Changing a minibinder against a Kordiimonadaceae ubiquinone biosynthesis protein

The target was a ubiquinone biosynthesis protein from Kordiimonadaceae, possibly a single domain of it.

Target sequence: MATSSAPTLTVVNSESYTPPKMDFKGAWQALKALMADKEDTSQVFKIMGCLTGKSLWKKYLQFSNTEVGNRVLAENIDLLDTLADRHALSQLPEGSLGRVYLDFMKRENISAEGLAEASDGRYEQLTHAGLKRYAVRSRDMHDLWHVVSGFGRDGLGEICVVAFSYPQSGSHGFGAIALMGLVNLTREYPKRGIWKAVWQAYRMGKKAAWLPGQDWEHLLTLPYEEVRKQLKLSDPTYYAALTDIIAETRPEAIAAKNEALQAA

Starting minibinder: DDDEGFRRFLLLFFLLLSSDTGEDAFFEVMIFYFLFINDFDDDDDDPDDDDDDDDRERRMEEAMRRMAEFLRKVKEERRRR

Here is the predicted structure of the unmutated complex.
């Protein structure tokens, strides 16, 4: 039953899936457009899409060969059902990953179903059912990766989680975006060792267990620190030390700065 | 192949991104770029055989400092013209 289309294509109703080739020309054009208008964040998604290539299909195949992956695919398990169930999460033990995740989502004023709704259109074109399940599951666990890695939603933390995600996803889009973010932030904060934080994040992701293949529904019930140990996650010490950059690159700090400049 | 194509793309991508950075910022991102591109080939290696990360990082950092100094001199020569 593994049939159907690539992420960068029109809908293809077929019994097989042919992953797209990387589109370096498209990625280059998107980069130039982004440098001409840095607020056009749609170009970031285009760079990511152009550089995905075969990686999504390869990681889906890897997922399908795991015990967890086989179960998720066979039973069509939807991680979102678990992550959106705030009542069930709130009943988990204090200190569990699920409670830490719930607190993170509340503190950041975000929701799993909100992310799903905002991104649903990107996955409608995936007609291969198994590939779609994998891609959607990977999307839904994104904020779990923030929680377990320790990288926040500040600008530096977002760059670090992208670098951390690169070896996990195999998508060269993550590598390119991480490099772009590093260059931009280092331009603003030279001589602060930001490159060390980003490099550490990348190495953490490379040495960690393969996160997409994990039984996240079960891990949510375990103590947070036990999950970090099971996943072989080291501590983001260079990132954590840059407390001023973390604070200054939080979305609310950026918004306050922009409002103050307009008032002046 | 895709990995080799991406390696070539990433060089041009890096050069464009870094074209308007100051020397200190350029040096730092250059260090990351060279660490990153060299680690890129380790996908074929055993993930656990890299016990000497600190020593590899030190050697690479020193080589990158020398290259950055050379590139700085080239930039200065171009500004004089």
């Amino acid at each position: 039953m593994a049939t159907s289309s690539a992420p960068t294509l029109t809908v293809v109703n077929s019994e097989s899936y042919t992953p797209p080739k990387m589109d370096f020309k498209g990625a280059w054009q998107a980069l130039k457009a982004l440098m001409a208008d840095k607020e056009d964040t749609s170009q970031v998604f285009k760079i990511m899409g152009c550089l995905t290539g075969k990686s999504l299909w390869k990681k889906y195949l890897q997922f399908s060969n795991t015990e967890v992956g086989n179960r998720v695919l066979a039973e069509n398990i939807d991680l979102l059902d678990t992550l959106a169930d705030r009542h069930a999460l709130s009943q988990l033990p204090e200190g569990s990953l699920g409670r830490v995740y719930l607190d993170f989502m509340k503190r950041e004023n975000i929701s799993a179903e909100g992310l799903a709704e905002a991104s649903d259109g990107r996955y409608e074109q995936l007609t291969h059912a198994g590939l779609k399940r994998y891609a959607v599951r990977s999307r839904d666990m994104h904020d779990l990766w923030h929680v377990v890695s320790g990288f926040g939603r500040d600008g530096l933390g977002e760059i670090c989680v992208v670098a951390f995600s690169y070896p996990q996803s195999g998508s060269h889009g993550f590598g390119a975006i991480a490099l772009m973010g590093l260059v931009n932030l280092t331009r603003e904060y030279p001589k602060r060792g930001i490159w060390k934080a980003v490099w550490q994040a990348y190495r953490m992701g490379k040495k960690a267990a393969w996160l997409p293949g994990q039984d996240w529904e079960h891990l949510l019930t375990l103590p947070y620190e036990e999950v970090r140990k099971q996943l072989k996650l080291s501590d983001p010490t260079y990132y954590a030390a840059l407390t001023d950059i973390i604070a200054e690159t939080r979305p609310e700090a950026i918004a306050a700065k922009n409002e103050a400049l307009q008032a002046a | 192949d895709d990995d080799e194509g991406f390696r070539r793309f990433l060089l041009l991508f890096f050069l464009l991104l870094s074209s308007d950075t100051g020397e200190d910022a350029f040096f730092e991102v250059m260090i990351f770029y060279f660490l990153f591109i060299n680690d890129f080939d380790d996908d074929d290696d055993d993930p656990d055989d890299d016990d000497d990360d600190d020593d590899r990082e030190r050697r690479m950092e020193e080589a990158m400092r020398r290259m950055a100094e050379f590139l700085r001199k080239v930039k200065e020569e171009r500004r004089r013209r």

All structures and binding outcomes here are computed predictions, and none was measured in an experiment.

Design 1. With F36N, predicted binding was much weaker than for the starting design. Phe36, in the binder's second helix, had rested against the target's Tyr166 and Tyr202, and with asparagine there the binder could not be placed reliably. A small polar amide is probably a poor substitute for a ring among aromatic neighbors. The starting design remained the best design so far.

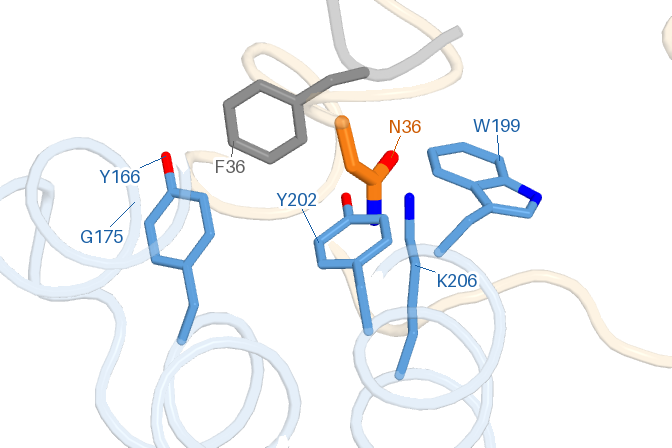
F36N laid onto the earlier pose near the target's Tyr166 and Tyr202, with the old side chain gray, the new one orange and target residues blue. Throughout, dashed lines are the polar contacts of just the one model drawn; a bond that most other predictions lack is treated as absent in the text.

Design 2. F14D and L35F together greatly reduced predicted binding, and both were dropped. In the binder's first helix, Phe14 had touched the target's Leu179, while Leu35 in the second helix had met the target's Trp195 and Trp199. No dependable arrangement of the complex emerged. A charge beside a leucine could be costly, and so could a bulkier ring against the tryptophans, but the pairing left the cause open.

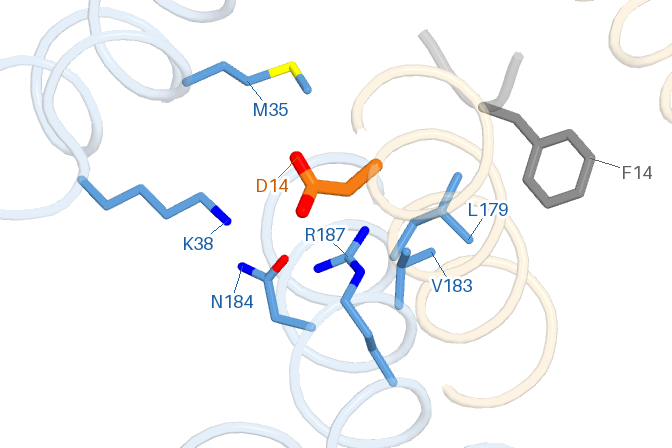
F14D laid onto the earlier pose, with target residues including Leu179, Val183 and Arg187.

Design 3. The F32M variant was predicted to bind far worse and was set aside. Phe32, in the middle of the binder's second helix, had nestled among the target's Leu179, Leu182, Val198 and Trp199. Methionine is also hydrophobic, yet it left the binder's position uncertain. This suggested that the pocket needed the broad, rigid surface of a ring more than a flexible chain.

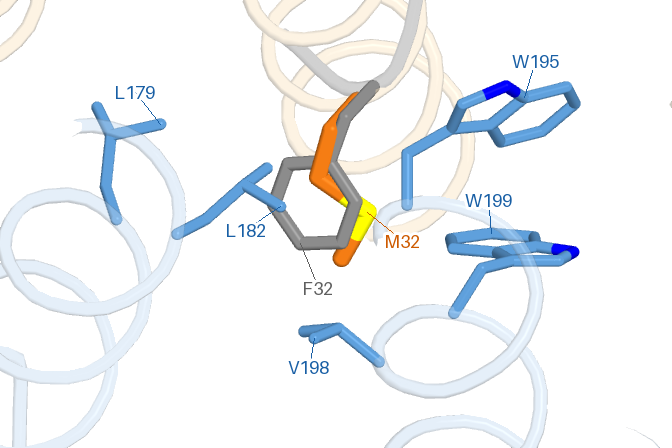
F32M beside the target's Leu179, Leu182, Trp195, Val198 and Trp199.

Design 4. F32L weakened predicted binding sharply and was not kept. Leucine offered the same hydrophobic pocket a branched side chain, shorter than phenylalanine and without its flat face. The model again found no convincing placement, which supported the idea that size and shape mattered here as well as greasiness.

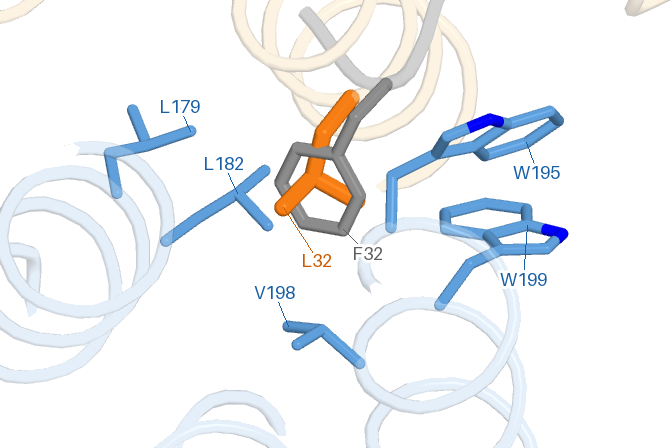
F32L with the target's Leu179, Leu182, Val198 and Trp199 around it.

Design 5. F6N was expected to hurt binding badly, so the starting design stayed in place. Phe6, early in the binder's first helix, had lain against the target's Phe24 and His172. The asparagine variant had no trustworthy binding geometry. Losing ring-to-ring contact may have loosened this end of the interface, and asparagine is also a relatively poor helix former.

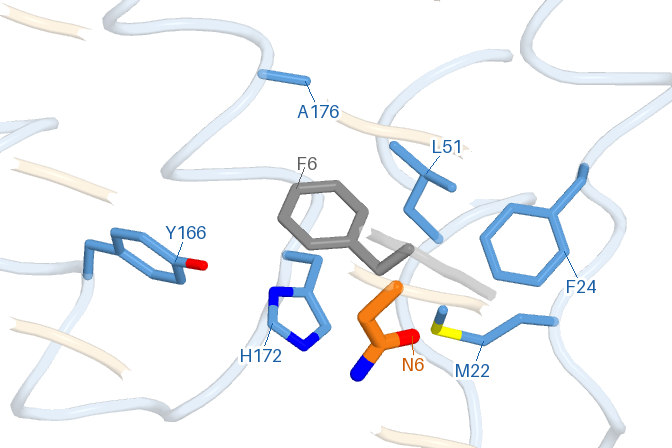
F6N near target residues including Phe24, Leu51 and His172.

Design 6. Combining L17R with A25M made predicted binding much weaker, and neither was carried forward. Leu17, at the end of the binder's first helix, had contacted the target's Leu31, Leu179, Met180 and Val183, and its backbone had hydrogen-bonded to the target's Arg187. Ala25, in the second helix, had sat against the target's Thr186. The variant's placement was unresolved. Arginine may have brought charge into a nonpolar patch, or methionine may have crowded the threonine, or both.

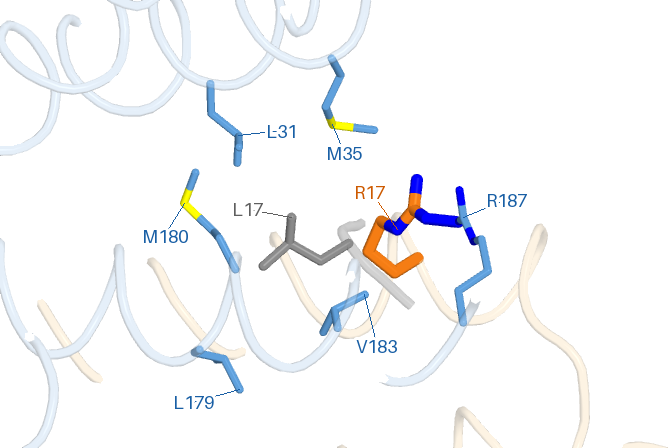
L17R among the target's Leu31, Leu179, Met180, Val183 and Arg187.

Design 7. For S18W, predicted binding was reduced, and the change was discarded. Ser18, in the binder's first helix, had only grazed the target's Val183, and tryptophan made no consistent contact with the target. Elsewhere, the binder's Thr21 gained a hydrogen bond to the target's Arg187, and Ala25 also reached that arginine. However, the binder's Phe6, Phe13 and Phe14 lost touch with the target's Phe24, Ala176 and Leu179, respectively. The large ring seemed to have unsettled the first helix without adding a contact of its own.

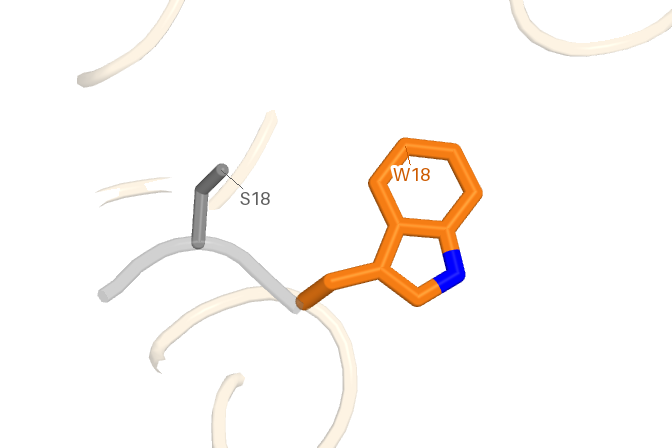
S18W with the old binder laid onto the new pose and no target residue close enough to be drawn.

Design 8. The pair A25L and E61A was predicted to bind much worse and was abandoned. The binder's Ala25 had fitted against the target's Thr186, whereas Glu61, in the third helix, had no regular partner on the target. The resulting complex was too uncertain to read. Both larger residues tried at position 25 had now come with steep predicted losses, hinting at a tight space, but neither was tested alone. Removing Glu61 could also have affected the binder's own fold.

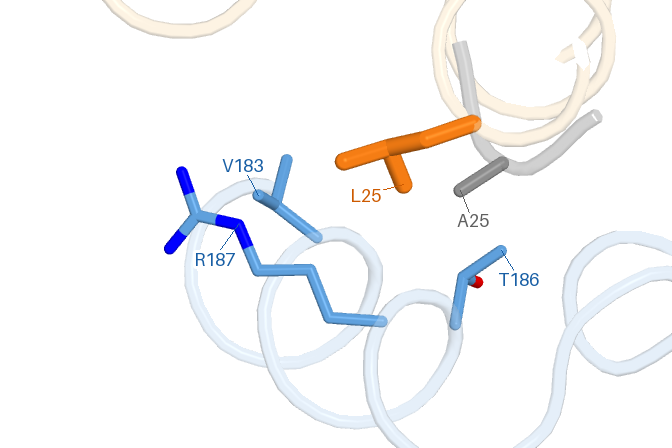
A25L next to the target's Val183, Thr186 and Arg187.

Design 9. D2I caused a large drop in predicted binding, leaving the starting design as the best design so far. Asp2, at the beginning of the binder's first helix, had touched Met22 in a target loop. Isoleucine might seem a natural partner for methionine, but no reliable binding mode was found, and the old contact did not explain why. One possibility was that aspartate helped stabilize the start of the helix, where negative charge is often favorable.

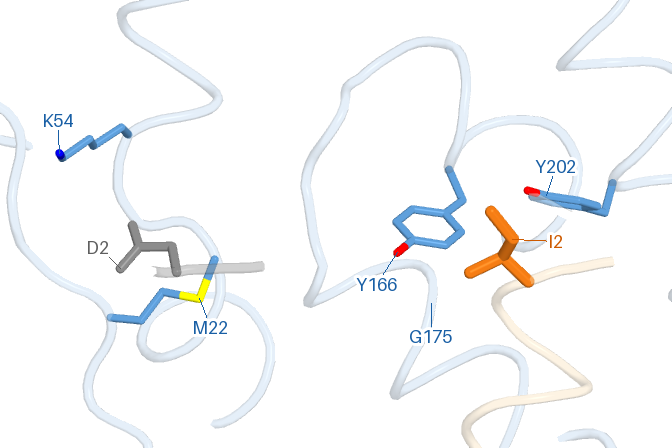
D2I laid onto the earlier pose, with target residues including Met22, Lys54 and Tyr166.

Design 10. Predicted binding was far weaker with F32K, which was not retained. The change replaced the binder's ring with a flexible, positively charged chain at the pocket formed by the target's Leu179, Leu182, Val198 and Trp199. The binder had no well-defined position afterward. Burying a charge would be costly, although the results with methionine and leucine suggested that losing the ring was damaging enough.

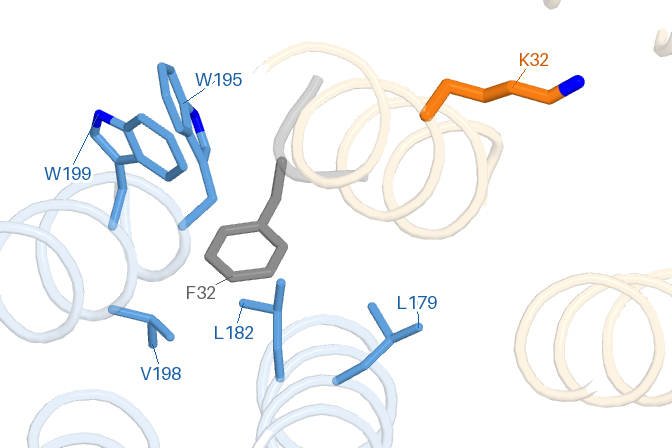
F32K laid onto the earlier pose beside the target's Leu179, Leu182, Val198 and Trp199.

Design 11. L12K greatly improved predicted binding, and this variant became the best design so far. Leu12, in the binder's first helix, had leaned on the target's Trp28, and lysine did the same. The only other difference in contacts was that the binder's Asp39 no longer pressed against the target's Lys206, though their salt bridge remained. These contacts did not account for so large a gain. Lysine may suit the spot because its carbon chain can cover a tryptophan while its charged tip stays in water or interacts with the ring's face.

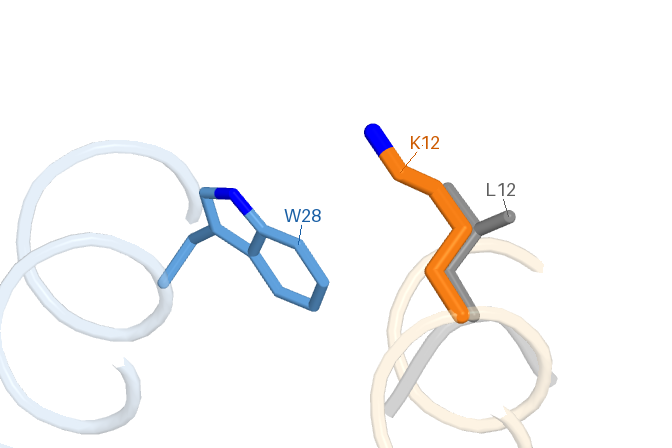
L12K beside the target's Trp28.

Design 12. Adding V29W and F32M to the L12K design was predicted to weaken binding severely, and both were dropped. Val29, in the binder's second helix, had fitted against the target's Leu182, Val183 and Thr186, one turn from Phe32 and its pocket. The double variant could not be positioned with any certainty. Tryptophan may have been too large, but F32M had already produced a large predicted loss alone, so little could be concluded about position 29.

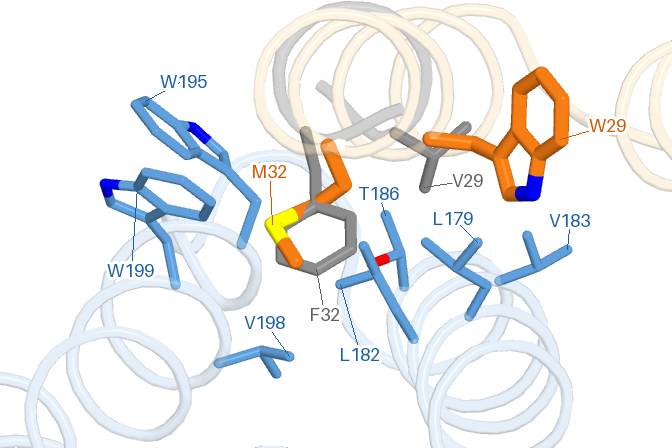
F32M and V29W with target residues including Leu182, Val183, Thr186 and Trp199.

Design 13. F32V left predicted binding much weaker than in the best design so far and was not adopted. Valine kept the contact with the target's Leu182 and picked up Trp195, but lost Leu179, Val198 and Trp199. Nearby rings on the binder made new contacts, Tyr33 with the target's Leu179 and Phe36 with its Ala178 and Trp199. The helix appeared to have resettled around an underfilled pocket, without recovering what Phe32 had supplied.

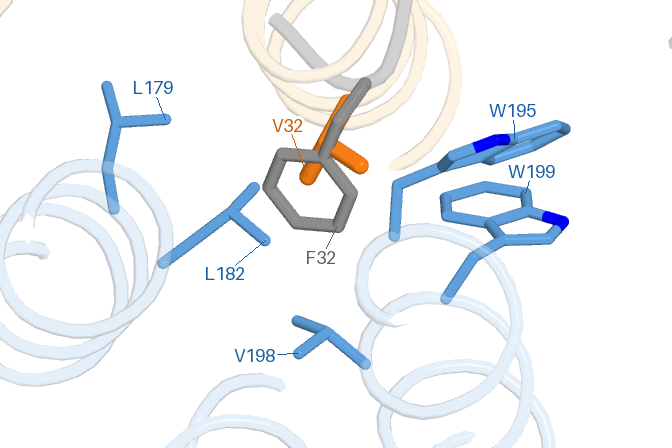
F32V near the target's Leu179, Leu182, Trp195, Val198 and Trp199.

Design 14. Together, L10T and L17D were expected to hurt binding greatly, so the L12K design stood. Both leucines belonged to the binder's first helix and had touched the target's Leu179, with Leu17 also reaching Leu31, Met180 and Val183. No credible placement survived. Charges of either sign at position 17 had now accompanied large predicted losses, as expected for a hydrophobic site. Each came with another change, though, and here the smaller, more polar threonine could have contributed.

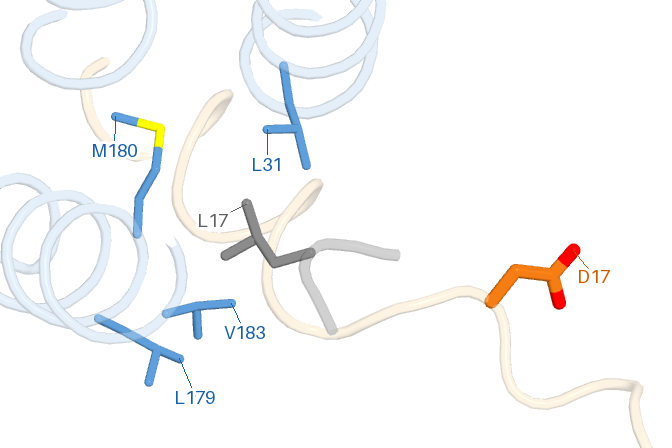
L17D laid onto the earlier pose among the target's Leu31, Leu179, Met180 and Val183.

Design 15. With D3R and T21L, predicted binding was stronger, and both joined L12K in the best design so far. Thr21, in the loop between the binder's first two helices, had merely brushed the target's Val183 and Arg187, while leucine settled against both. In the first helix, Asp3 had hydrogen-bonded to the target's His172, but arginine found no lasting partner. The binder's Asp42 also lost a backbone hydrogen bond to the target's Lys206. Leucine covering the valine and the arginine's carbon chain was a plausible source of the gain, but neither change was tested separately.

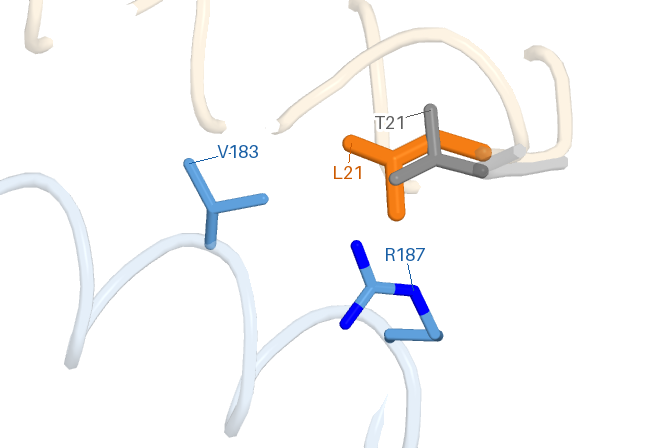
T21L beside the target's Val183 and Arg187.

Design 16. The D20L variant was predicted to bind far worse than the best design so far and was set aside. Asp20, in the same binder loop, had lain against the target's Arg187 and formed a salt bridge with it. Leucine gave that up and contacted the target's Met35 instead. The binder also lost the backbone hydrogen bond from Leu17 to Arg187, along with the contacts of Phe14 with the target's Val183 and Phe32 with its Leu179. The salt bridge probably anchored the loop and helped keep both helices seated.

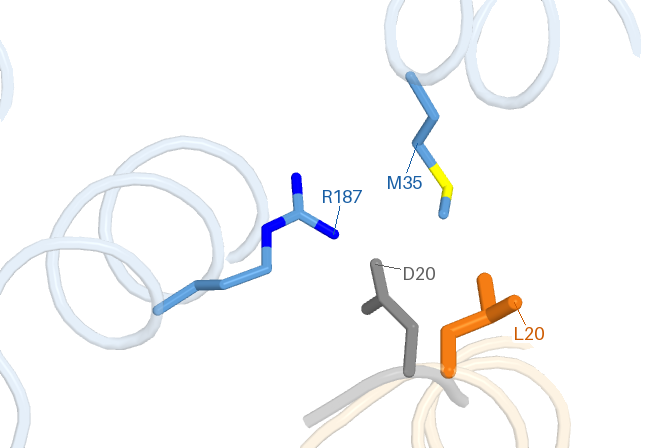
D20L with the target's Met35 and Arg187.

Design 17. D39V reduced predicted binding and was not kept. Asp39, at the end of the binder's second helix, had touched the target's Trp199 and Tyr202, hydrogen-bonded to that tyrosine, and formed salt bridges with the target's Arg203 and Lys206. Valine preserved the contact with the rings but could make none of the polar interactions. A new contact between the binder's Glu28 and the target's Lys191 evidently did not make up for them.

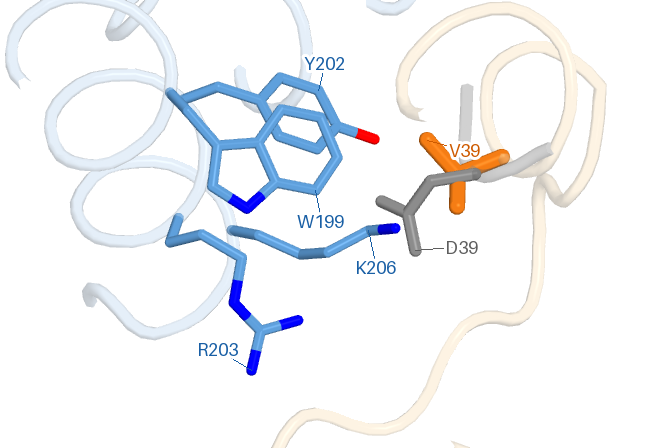
D39V beside the target's Trp199, Tyr202, Arg203 and Lys206.

The best design overall was design 15, carrying D3R, L12K and T21L. It was predicted to bind far better than the starting design, with a confidently modelled interface.

Final minibinder: DDREGFRRFLLKFFLLLSSDLGEDAFFEVMIFYFLFINDFDDDDDDPDDDDDDDDRERRMEEAMRRMAEFLRKVKEERRRR

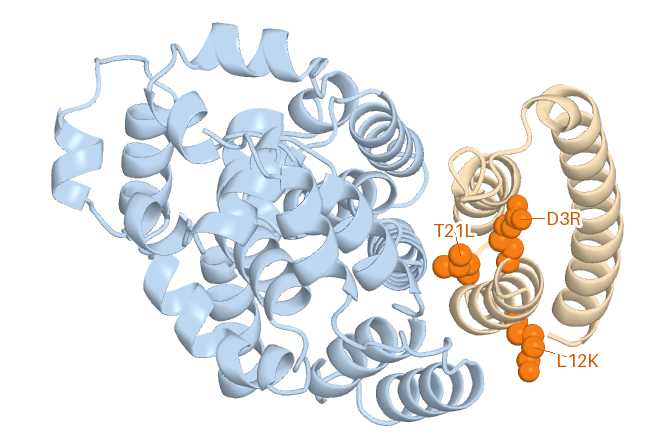
The whole final complex, with the target pale blue, the binder pale orange and the side chains that differ from the start as orange spheres.

For this target, the predictions favored a hydrophobic core carried by the binder's first two helices. Phenylalanine was preferred at binder position 6 against the target's Phe24 and His172, at 36 against its Tyr166 and Tyr202, and at 32 in the pocket of Leu179, Leu182, Val198 and Trp199, where every substitute fared much worse. The binder's Phe9, Phe13, Leu16, Ile31 and Phe40 added to this surface but were never varied. Keeping Leu10, Phe14, Leu17, Val29, Leu35 and a small residue at 25 also looked prudent, though that evidence came only from paired changes.

Around the core, the predictions favored acidic side chains facing the target's positive charges, with the binder's Asp20 at Arg187 and Asp39 at Arg203 and Lys206. They also favored lysine at binder position 12 beside the target's Trp28 and, in combination with D3R, leucine at 21 against the target's Val183 and Arg187. They argued against shrinking the aromatic anchors or making them polar, trading salt bridges for hydrophobic contact, and placing isoleucine at binder position 2 or tryptophan at 18.